# Walking a Nanobody Across a Greasy, Charge-Edged Surface

The part of the target that the binder covers is a mostly greasy patch with charged residues scattered through it. The target is a DUF6455 family protein from Paracoccaceae, possibly one domain of it, and the binder is a nanobody. No binding has been measured for anything described here: the structures and the outcomes alike are computed.

Target sequence: MIGLTRLDRHATLVGRMAETTGIDMADALVTGRLSGPSLRGAVLRCCGCDKAEACQGWLDAQERGRQERQAGAAPATAPDYCRNRDLMARLRP

Starting binder sequence: EVQLVESGGGLVQTGDSLRLSCAASGSGLLLVVFAWFRQAPGKQRELVARVSLITGTSYADFAKVRFTISRDTAKQTVYLQMSSLRPEDTAVYYCAVNKGGRLYWGQGTQVTVSS

Modelled complex:
Amino acid sequence: MIGLTRLDRHATLVGRMAETTGIDMADALVTGRLSGPSLRGAVLRCCGCDKAEACQGWLDAQERGRQERQAGAAPATAPDYCRNRDLMARLRP
Amino acid sequence: EVQLVESGGGLVQTGDSLRLSCAASGSGLLLVVFAWFRQAPGKQRELVARVSLITGTSYADFAKVRFTISRDTAKQTVYLQMSSLRPEDTAVYYCAVNKGGRLYWGQGTQVTVSS
């Protein structure tokens, strides 16, 4: 079994949230719009969130819907409870 | 959703090197944990190595010296470089990823090391 740390689990949620809200996180890192420390900070903020189960469920639903929708549909907006909602909004193209 | 395809296995001799590749497809894979596992005949599947952009790499004790896990994020590919292979390394090697608490597995690639 892969031994996942709390950091690993929340890093996965941050990555899924970014994708769901239309953020190309890899590009943001390469172009300097997102720094390594800021990325680690986002993961730590997510670790402090008490809504991880709701977040996972919301992301699951968004990913299912995106797979079945036409290309070009507007990306979702992060839920109000997401501690990274402001970061996601700032990184949006 | 997530698909993993291993390649690079084969029959080699003791002392040889071999590089396994795992091509990953799907979304949301930048920050996930990738791992290599192996399963020898009659034994349980065991972790070989894992890699994450956030938490780095770690290795099983038997792999620490001879194996190196790495990742090419541009190609969405994870590698296992194996050196100084021994007959005891004979196994099916599996690529795995943990996304959202769910494990996804490849089909496996056979590595056979002869004396």

Residues are numbered sequentially along each chain as shown, not by an antibody scheme. On the target, a loop at the start of the chain (Met1 to Thr5) offers Ile2 and Leu4. Beside it, helical residues supply more grease: Leu7, Ala11, Val14, Met25, Ala26, Leu29, Leu39 and Val43. The charges come from Asp8, Arg16, Glu19 and Arg40. The starting binder meets this surface with all three of its variable loops, CDR1, CDR2 and CDR3. Each trial below changes the baseline, meaning the best design so far.

## Trial 1: N98K and G100Y

Both replacements fall in CDR3. In the starting design, binder Asn98 lies against target Leu4, while Gly100, with no side chain to offer, only brushes Thr12 and Arg16. The pair is predicted to be advantageous, and both replacements join the baseline. Tyr100 now rests on target Arg16 and hydrogen-bonds to Glu19, whereas Lys98 just grazes Ile2. A likely reason is that tyrosine brings both an aromatic ring and a polar hydroxyl to a spot glycine left nearly empty, though the trial cannot separate the two changes.

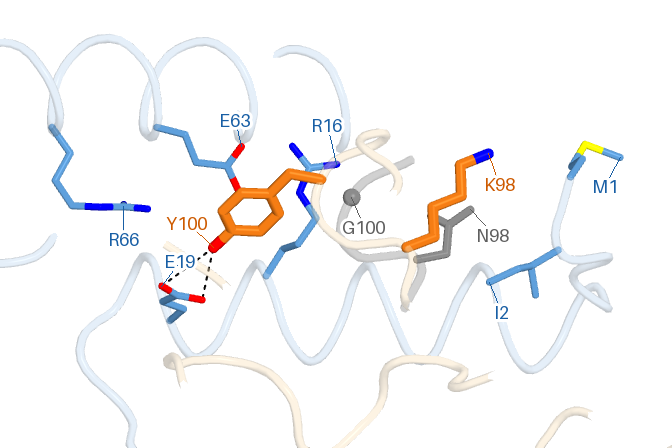
N98K and G100Y near target Arg16, Glu19 and Ile2, with the old binder laid onto the new pose; old side chains are gray, new ones orange and target residues blue. Throughout, dashed lines are the polar contacts of just the one model drawn; a bond that most other predictions lack is treated as absent in the text.

## Trial 2: R50D and I54M

These CDR2 replacements reverse a charge and exchange one greasy side chain for another. Binder Arg50 pairs with target Asp8 in the starting pose, but in the baseline pose it merely skims Gly3. Ile54 sits against Val43. The calculation strongly disfavors the pair, and the baseline stands. The model gives no trustworthy placement for either new residue, so there are no new contacts to read. One plausible factor is that an aspartate at position 50 would bring negative charge towards the target's own Asp8.

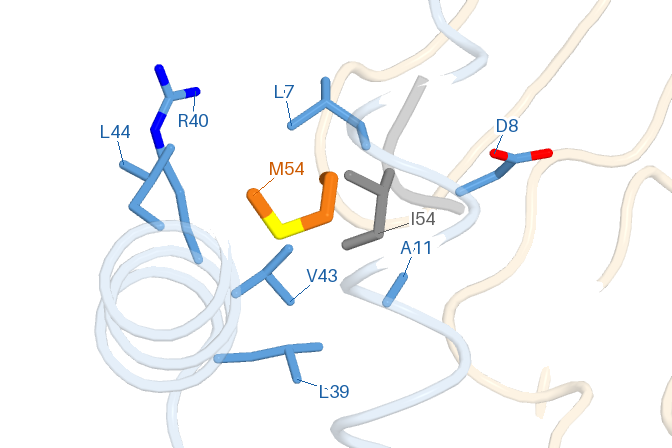
I54M in CDR2, shown with target Leu7, Ala11, Leu39, Arg40 and Val43.

## Trial 3: K98Y and Y100R

Here the CDR3 positions from the first trial change again. Lys98 of the binder brushes target Ile2; Tyr100 lies on Arg16 and hydrogen-bonds to Glu19. Predicted binding is about the same, so the baseline is kept. Tyr98 settles against Leu4. Arg100 forms a salt bridge with target Glu63 and touches Arg16, but it also sits near the like charges of Arg16 and Arg66. Elsewhere, Ile54 gains contact with Ala11 and Ser52 loses a hydrogen bond to Asp8. Attraction and repulsion around Arg100 may roughly cancel.

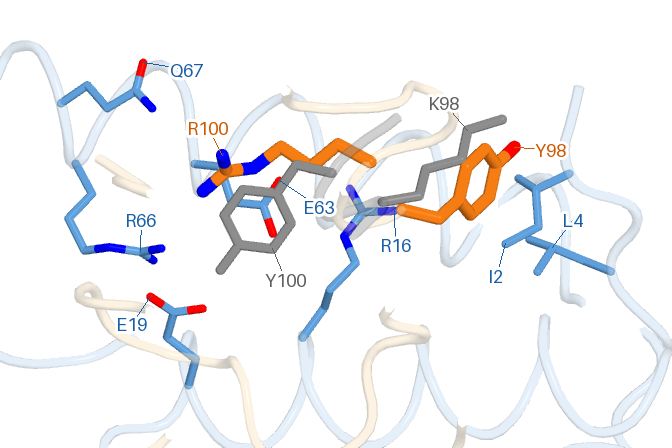
K98Y and Y100R beside target Leu4, Arg16, Glu63 and Arg66.

## Trial 4: L31G

This single replacement strips the side chain from a CDR1 residue. Leu31 of the binder nestles among target Ala11, Val14, Met25 and Leu39. Without it, predicted binding is far weaker, and the leucine stays. The model finds no dependable position for Gly31. Since nothing else was changed, the loss can be assigned to this position: glycine probably leaves a greasy part of the target uncovered, and it may also loosen the loop.

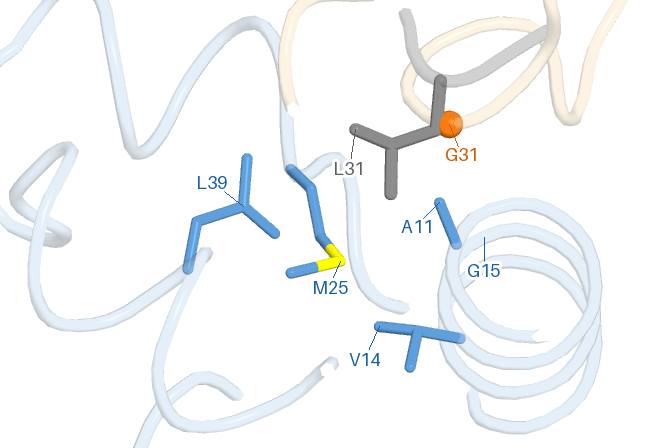
L31G at the greasy patch formed by target Ala11, Val14, Met25 and Leu39.

## Trial 5: A35F and V97M

Both replacements put larger greasy side chains near the start of the target chain, one at the end of CDR1 and the other in CDR3. Binder Ala35 rests on target Ile2, and Val97 just reaches the same residue. The change is predicted to be tolerated, with no clear gain or loss, and the baseline is unchanged. Neither Phe35 nor Met97 holds a lasting contact with the target, and Val33 also lets go of Ile2. The contacts alone would suggest a penalty, so they do not explain the level result.

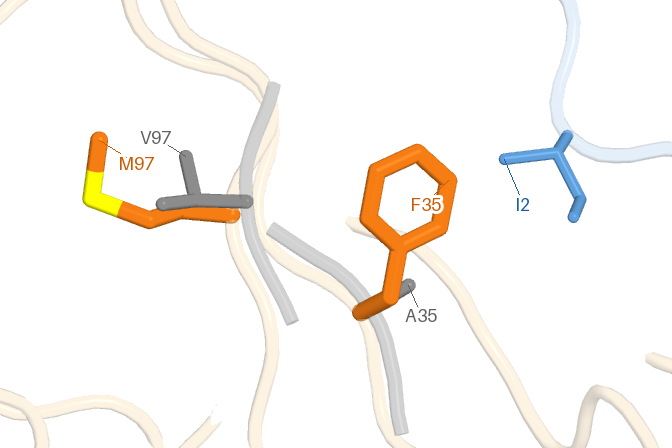
A35F and V97M around target Ile2.

## Trial 6: L30F and Y100F

One replacement enlarges a CDR1 side chain; the other removes only the hydroxyl from the CDR3 tyrosine. Leu30 of the binder touches target Met25 and Leu29, while Tyr100 lies on Arg16 and hydrogen-bonds to Glu19. Together the replacements are expected to reduce affinity, and neither is adopted. No reliable pose is available for either phenylalanine. A phenylalanine at position 100 cannot offer the hydroxyl that tyrosine does, which may matter beside Glu19, but the effect of L30F is mixed in.

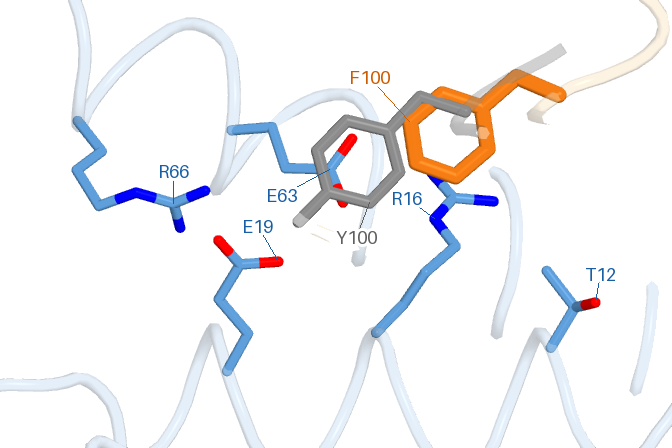
Y100F in CDR3, with target Thr12, Arg16 and Glu19 nearby.

## Trial 7: R50H

Position 50 in CDR2 is tested alone. In the baseline pose, binder Arg50 only skims target Gly3, though Asp8 lies in the same region. The modelled interface deteriorates with histidine, so arginine remains. His50 does gain a contact, resting against Ile2, which shows that an added contact need not bring a better prediction. Histidine is shorter than arginine and only partly charged near neutral pH, so it is probably a poorer match for the nearby acid.

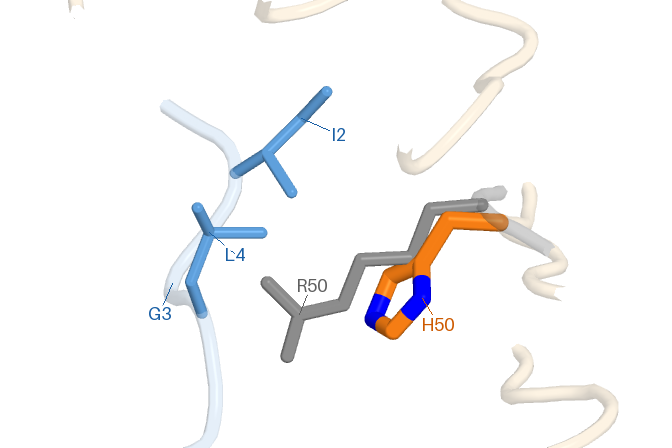
R50H beside target Ile2, Gly3 and Leu4.

## Trial 8: V33A

This replacement trims a CDR1 side chain that sits against target Ile2, Leu4 and Asp8. The smaller residue is disfavored by the calculation, and Val33 is retained. Ala33 has no confident placement in the model. As the only change, it does isolate the position: alanine is greasy like valine but smaller, and it likely fills less of the space between the target's first loop and Asp8.

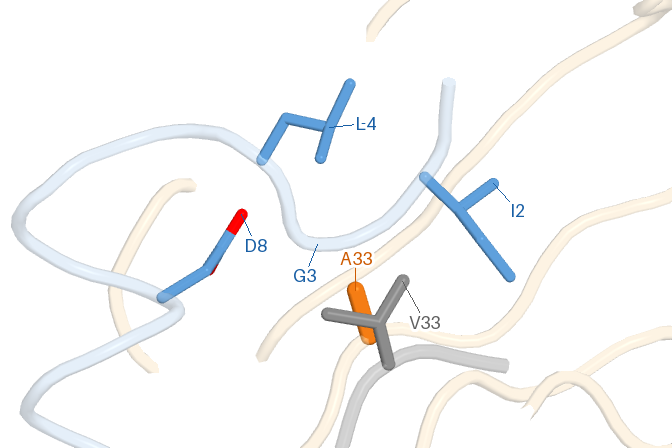
V33A facing target Ile2, Leu4 and Asp8.

## Trial 9: L30F and L53W

Both replacements swap leucine for an aromatic residue, in CDR1 and CDR2 respectively. Binder Leu30 contacts target Met25 and Leu29; Leu53 barely reaches Leu39. The calculation sees no meaningful difference, and the baseline carries on as before. Yet contacts have multiplied. Phe30 lies against Ala26, Leu29 and Leu39, Trp53 covers Gly36, Leu39 and Arg40, and Ile54 gains Asp8 and Ala11. Why this larger footprint brings no predicted benefit is not evident from the contacts.

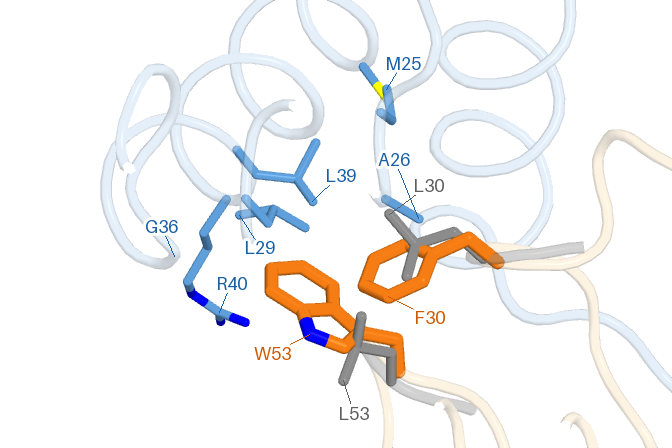
L30F and L53W over target Ala26, Leu29, Gly36, Leu39 and Arg40.

## Trial 10: L30V and T55S

Each replacement makes a side chain slightly smaller while keeping its character. Leu30 in CDR1 touches target Met25 and Leu29. Thr55 in CDR2 lies against Thr5, Leu7 and Asp8 and hydrogen-bonds to Asp8. Predicted binding is stronger, and both replacements enter the baseline. Val30 contacts Met25, Ala26 and Leu29, and Ser55 keeps the hydrogen bond to Asp8 while giving up the greasy contacts. Lys98 also lies against Ile2 and hydrogen-bonds to its backbone. The smaller side chains may let the loops sit more comfortably, but credit cannot be divided between them.

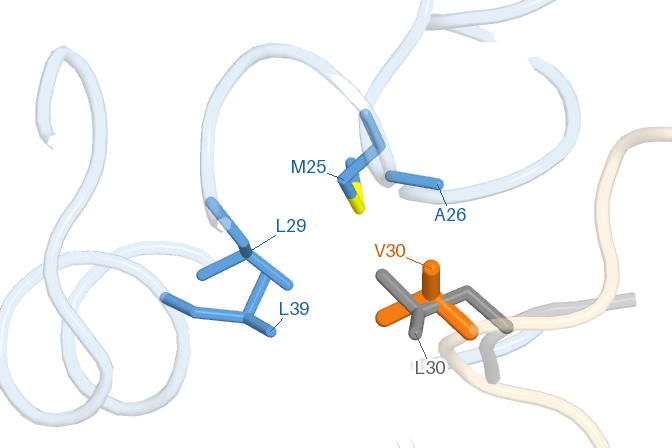
L30V against target Met25, Ala26 and Leu29.

## Trial 11: S27G and L103Y

One replacement removes a small polar side chain from CDR1, and the other puts an aromatic residue near the end of CDR3. Binder Ser27 just reaches target Glu19, and Leu103 rests on Ile2. The pair is predicted to be damaging, so the baseline does not move. Gly27 has no lasting contact, and Tyr103 merely grazes Met1. The hydrogen bond from the backbone of Ile54 to Arg40 disappears, as do Lys98's contacts with Ile2. Tyrosine may be too bulky to sit on Ile2 as leucine does, although S27G could also contribute.

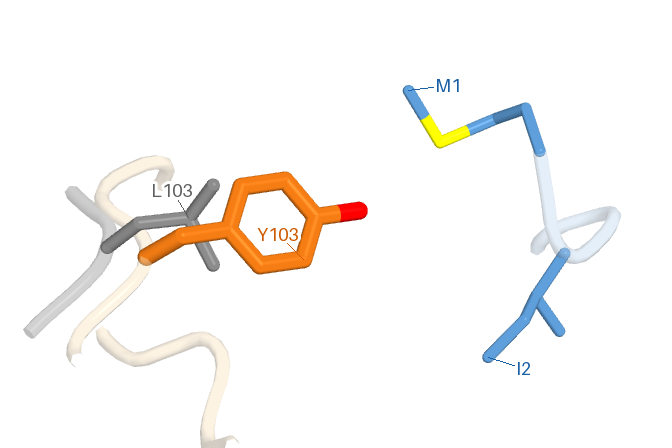
L103Y near target Met1 and Ile2.

## Trial 12: L31F and I54M

The replacements alter neighboring greasy contacts from CDR1 and CDR2. Leu31 touches target Ala11, Val14, Met25, Leu39 and Val43. Ile54 lies against Leu7, Ala11 and Val43, and its backbone hydrogen-bonds to Arg40. Affinity is expected to fall, and both original residues stay. Phe31 keeps all the old contacts and adds Gly15. Met54 holds Leu7 and Val43 and touches Arg40, but loses Ala11 and the backbone hydrogen bond. Methionine's more flexible chain may suit position 54 less well; the part played by Phe31 remains open.

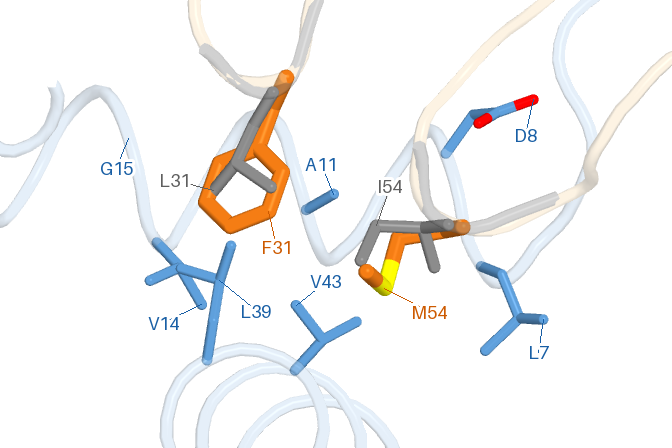
L31F and I54M among target Leu7, Ala11, Val14, Gly15 and Val43.

## Trial 13: I54N and Y100L

A greasy CDR2 residue becomes polar, and the CDR3 tyrosine becomes purely greasy. Binder Ile54 covers target Leu7, Ala11 and Val43, with its backbone hydrogen-bonded to Arg40. Tyr100 lies on Thr12 and Arg16 and hydrogen-bonds to Glu19 and to the backbone of Gly15. The modelled interface deteriorates severely, and the baseline is left intact. Neither new residue has a dependable pose. Asparagine is a poor chemical match for a greasy patch, and leucine cannot hydrogen-bond through its side chain; either mismatch, or both, could underlie the loss.

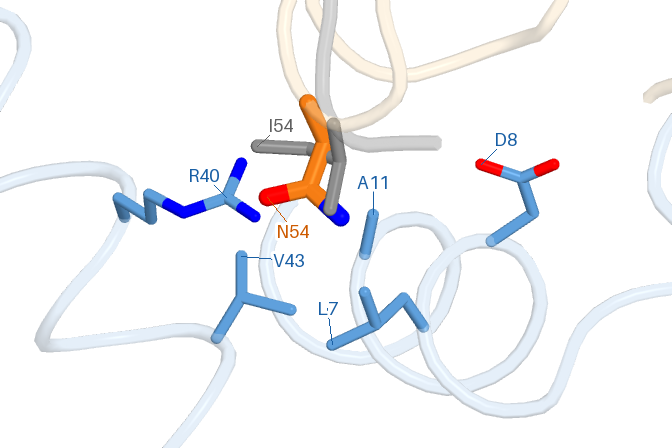
I54N by target Leu7, Ala11, Arg40 and Val43.

## Trial 14: I54F

Now position 54 changes alone, and it stays greasy. Ile54 begins with the same contacts to target Leu7, Ala11 and Val43 and the same backbone hydrogen bond to Arg40. Phenylalanine is predicted to weaken binding, and isoleucine is kept. Phe54 retains the greasy contacts and adds Leu39 and Arg40, but the backbone hydrogen bond is gone, and Lys98 in CDR3 loses its contacts with Ile2. The likeliest reading is that the larger ring fits only by disturbing its surroundings.

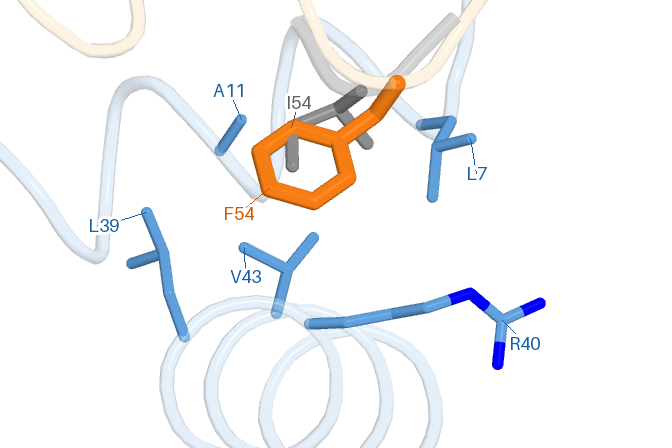
I54F against target Leu7, Ala11, Leu39, Arg40 and Val43.

## Trial 15: L103Q

Near the end of CDR3, a greasy side chain gives way to a polar one of similar length. Leu103 of the binder rests on target Ile2. The replacement is predicted to be advantageous, and Gln103 becomes part of the baseline. It lies against Met1 and Ile2 and also hydrogen-bonds to the backbone of Ile2. This was the only change, so the gain belongs to it. Glutamine's amide probably adds a polar interaction without giving up contact with the greasy side chains.

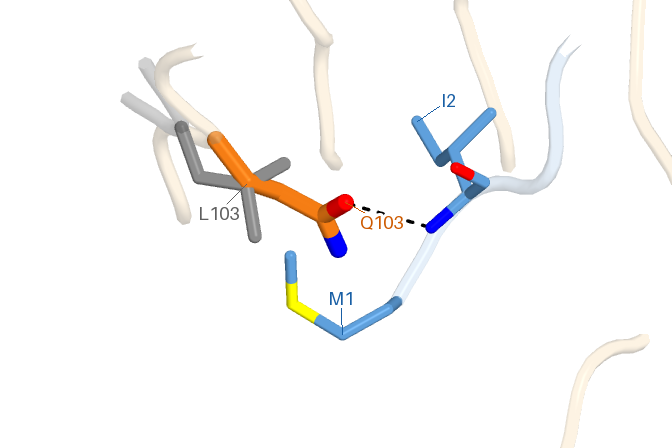
L103Q beside target Met1 and Ile2.

## Trial 16: A35Q and Y100A

The first replacement introduces a longer polar side chain in CDR1; the second cuts the CDR3 tyrosine back to a methyl group. Ala35 sits on target Ile2. Tyr100 contacts Thr12 and Arg16 and hydrogen-bonds to Glu19 and the backbone of Gly15. Predicted binding drops sharply, and the baseline holds. Gln35 makes no lasting contact, and Ala100 only skims Arg16 and Glu63. Lys99 gains a salt bridge with Glu19, but Val33 leaves Ile2, Phe37 leaves Met1, and Lys98 loses its hydrogen bond to Ile2. Alanine is too small to replace tyrosine's contacts, a probable though not isolated cause.

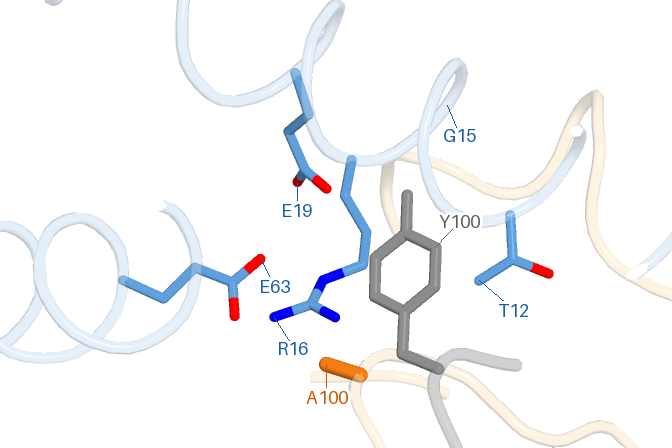
Y100A near target Thr12, Gly15, Arg16 and Glu19.

## Trial 17: F34L and R50L

These replacements shrink an aromatic residue in CDR1 and remove a positive charge from CDR2. Phe34 just brushes target Ile2, while Arg50 now forms a salt bridge with Asp8. The calculation disfavors the pair, and neither is carried forward. Leu34 has no lasting contact; Leu50 rests on Ile2. Leucine has no charge with which to answer Asp8, which may account for much of the loss, but F34L cannot be excluded.

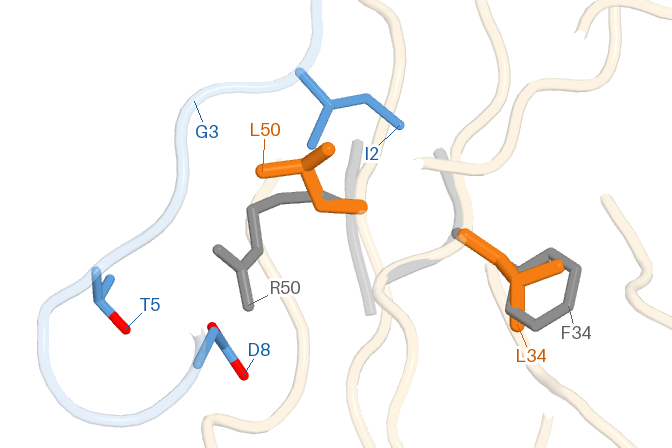
F34L and R50L around target Ile2, Gly3 and Asp8.

## Trial 18: K98D and Y100R

Two CDR3 positions change charge together. Lys98 lies on target Ile2 and Leu4 and hydrogen-bonds to the backbone of Ile2. Tyr100 contacts Thr12 and Arg16 and hydrogen-bonds to Glu19 and the backbone of Gly15. The exchange is predicted to be neutral, so the baseline is retained. Asp98 still touches Ile2 and Leu4 but loses the hydrogen bond. Arg100 forms salt bridges with Glu19 and Glu63, again close to the like charges of Arg16 and Arg66. New attractions may offset what is lost.

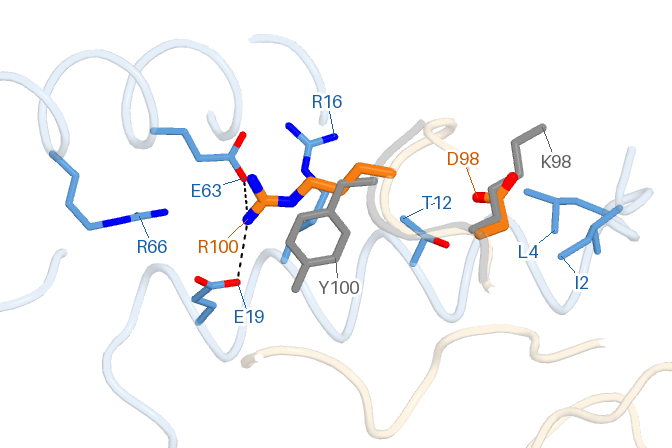
K98D and Y100R with target Ile2, Leu4, Arg16, Glu19, Glu63 and Arg66.

## The resulting design

The overall best is the baseline as it stood after L103Q. It carries N98K, G100Y, L30V, T55S and L103Q, and its predicted binding is far stronger than that of the starting design.

Final binder sequence: EVQLVESGGGLVQTGDSLRLSCAASGSGLVLVVFAWFRQAPGKQRELVARVSLISGTSYADFAKVRFTISRDTAKQTVYLQMSSLRPEDTAVYYCAVKKYGRQYWGQGTQVTVSS

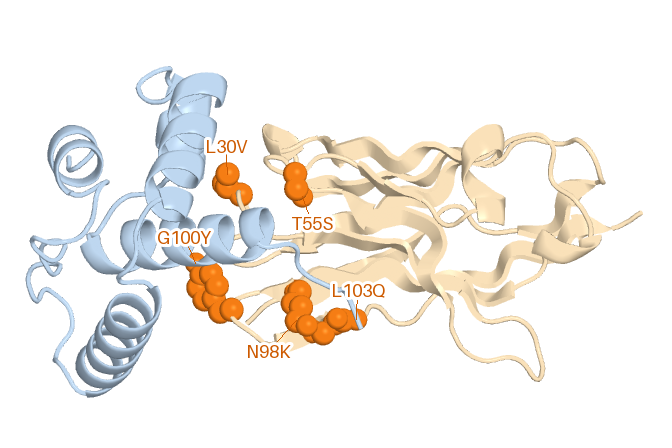
The whole final complex, with the target pale blue, the binder pale orange and the side chains that differ from the start shown as orange spheres.

## What this target wants from a binder

The predictions favor a greasy center with well-placed polar groups around it. At position 31, leucine covers the patch around target Ala11, Val14 and Leu39, and glycine is strongly disfavored. Position 54 favors isoleucine: phenylalanine alone is predicted to be worse, and methionine and asparagine appear only in pairs that also fare worse. Position 33 favors valine over the smaller alanine. Valine at position 30 belongs to a favorable pair, though its own share is unknown.

Around that center, chemistry should answer the target's charges. Arginine at position 50 suits Asp8; histidine alone is disfavored, and aspartate and leucine fall in unfavorable pairs. Serine at position 55 can keep a hydrogen bond to Asp8. Position 100 appears to want a long side chain with a polar or charged end near Arg16 and Glu19. Tyrosine serves well and arginine is tolerated in pairs, while phenylalanine, leucine and alanine all occur in pairs with weaker predictions. At position 103, glutamine is favored over leucine because it can both touch Ile2 and hydrogen-bond to its backbone.

Position 98 looks more permissive, since tyrosine and aspartate each appear in neutral pairs. The predictions advise against hollowing out the greasy center, removing the positive charge near Asp8, or assuming that a larger side chain with more contacts will bind better.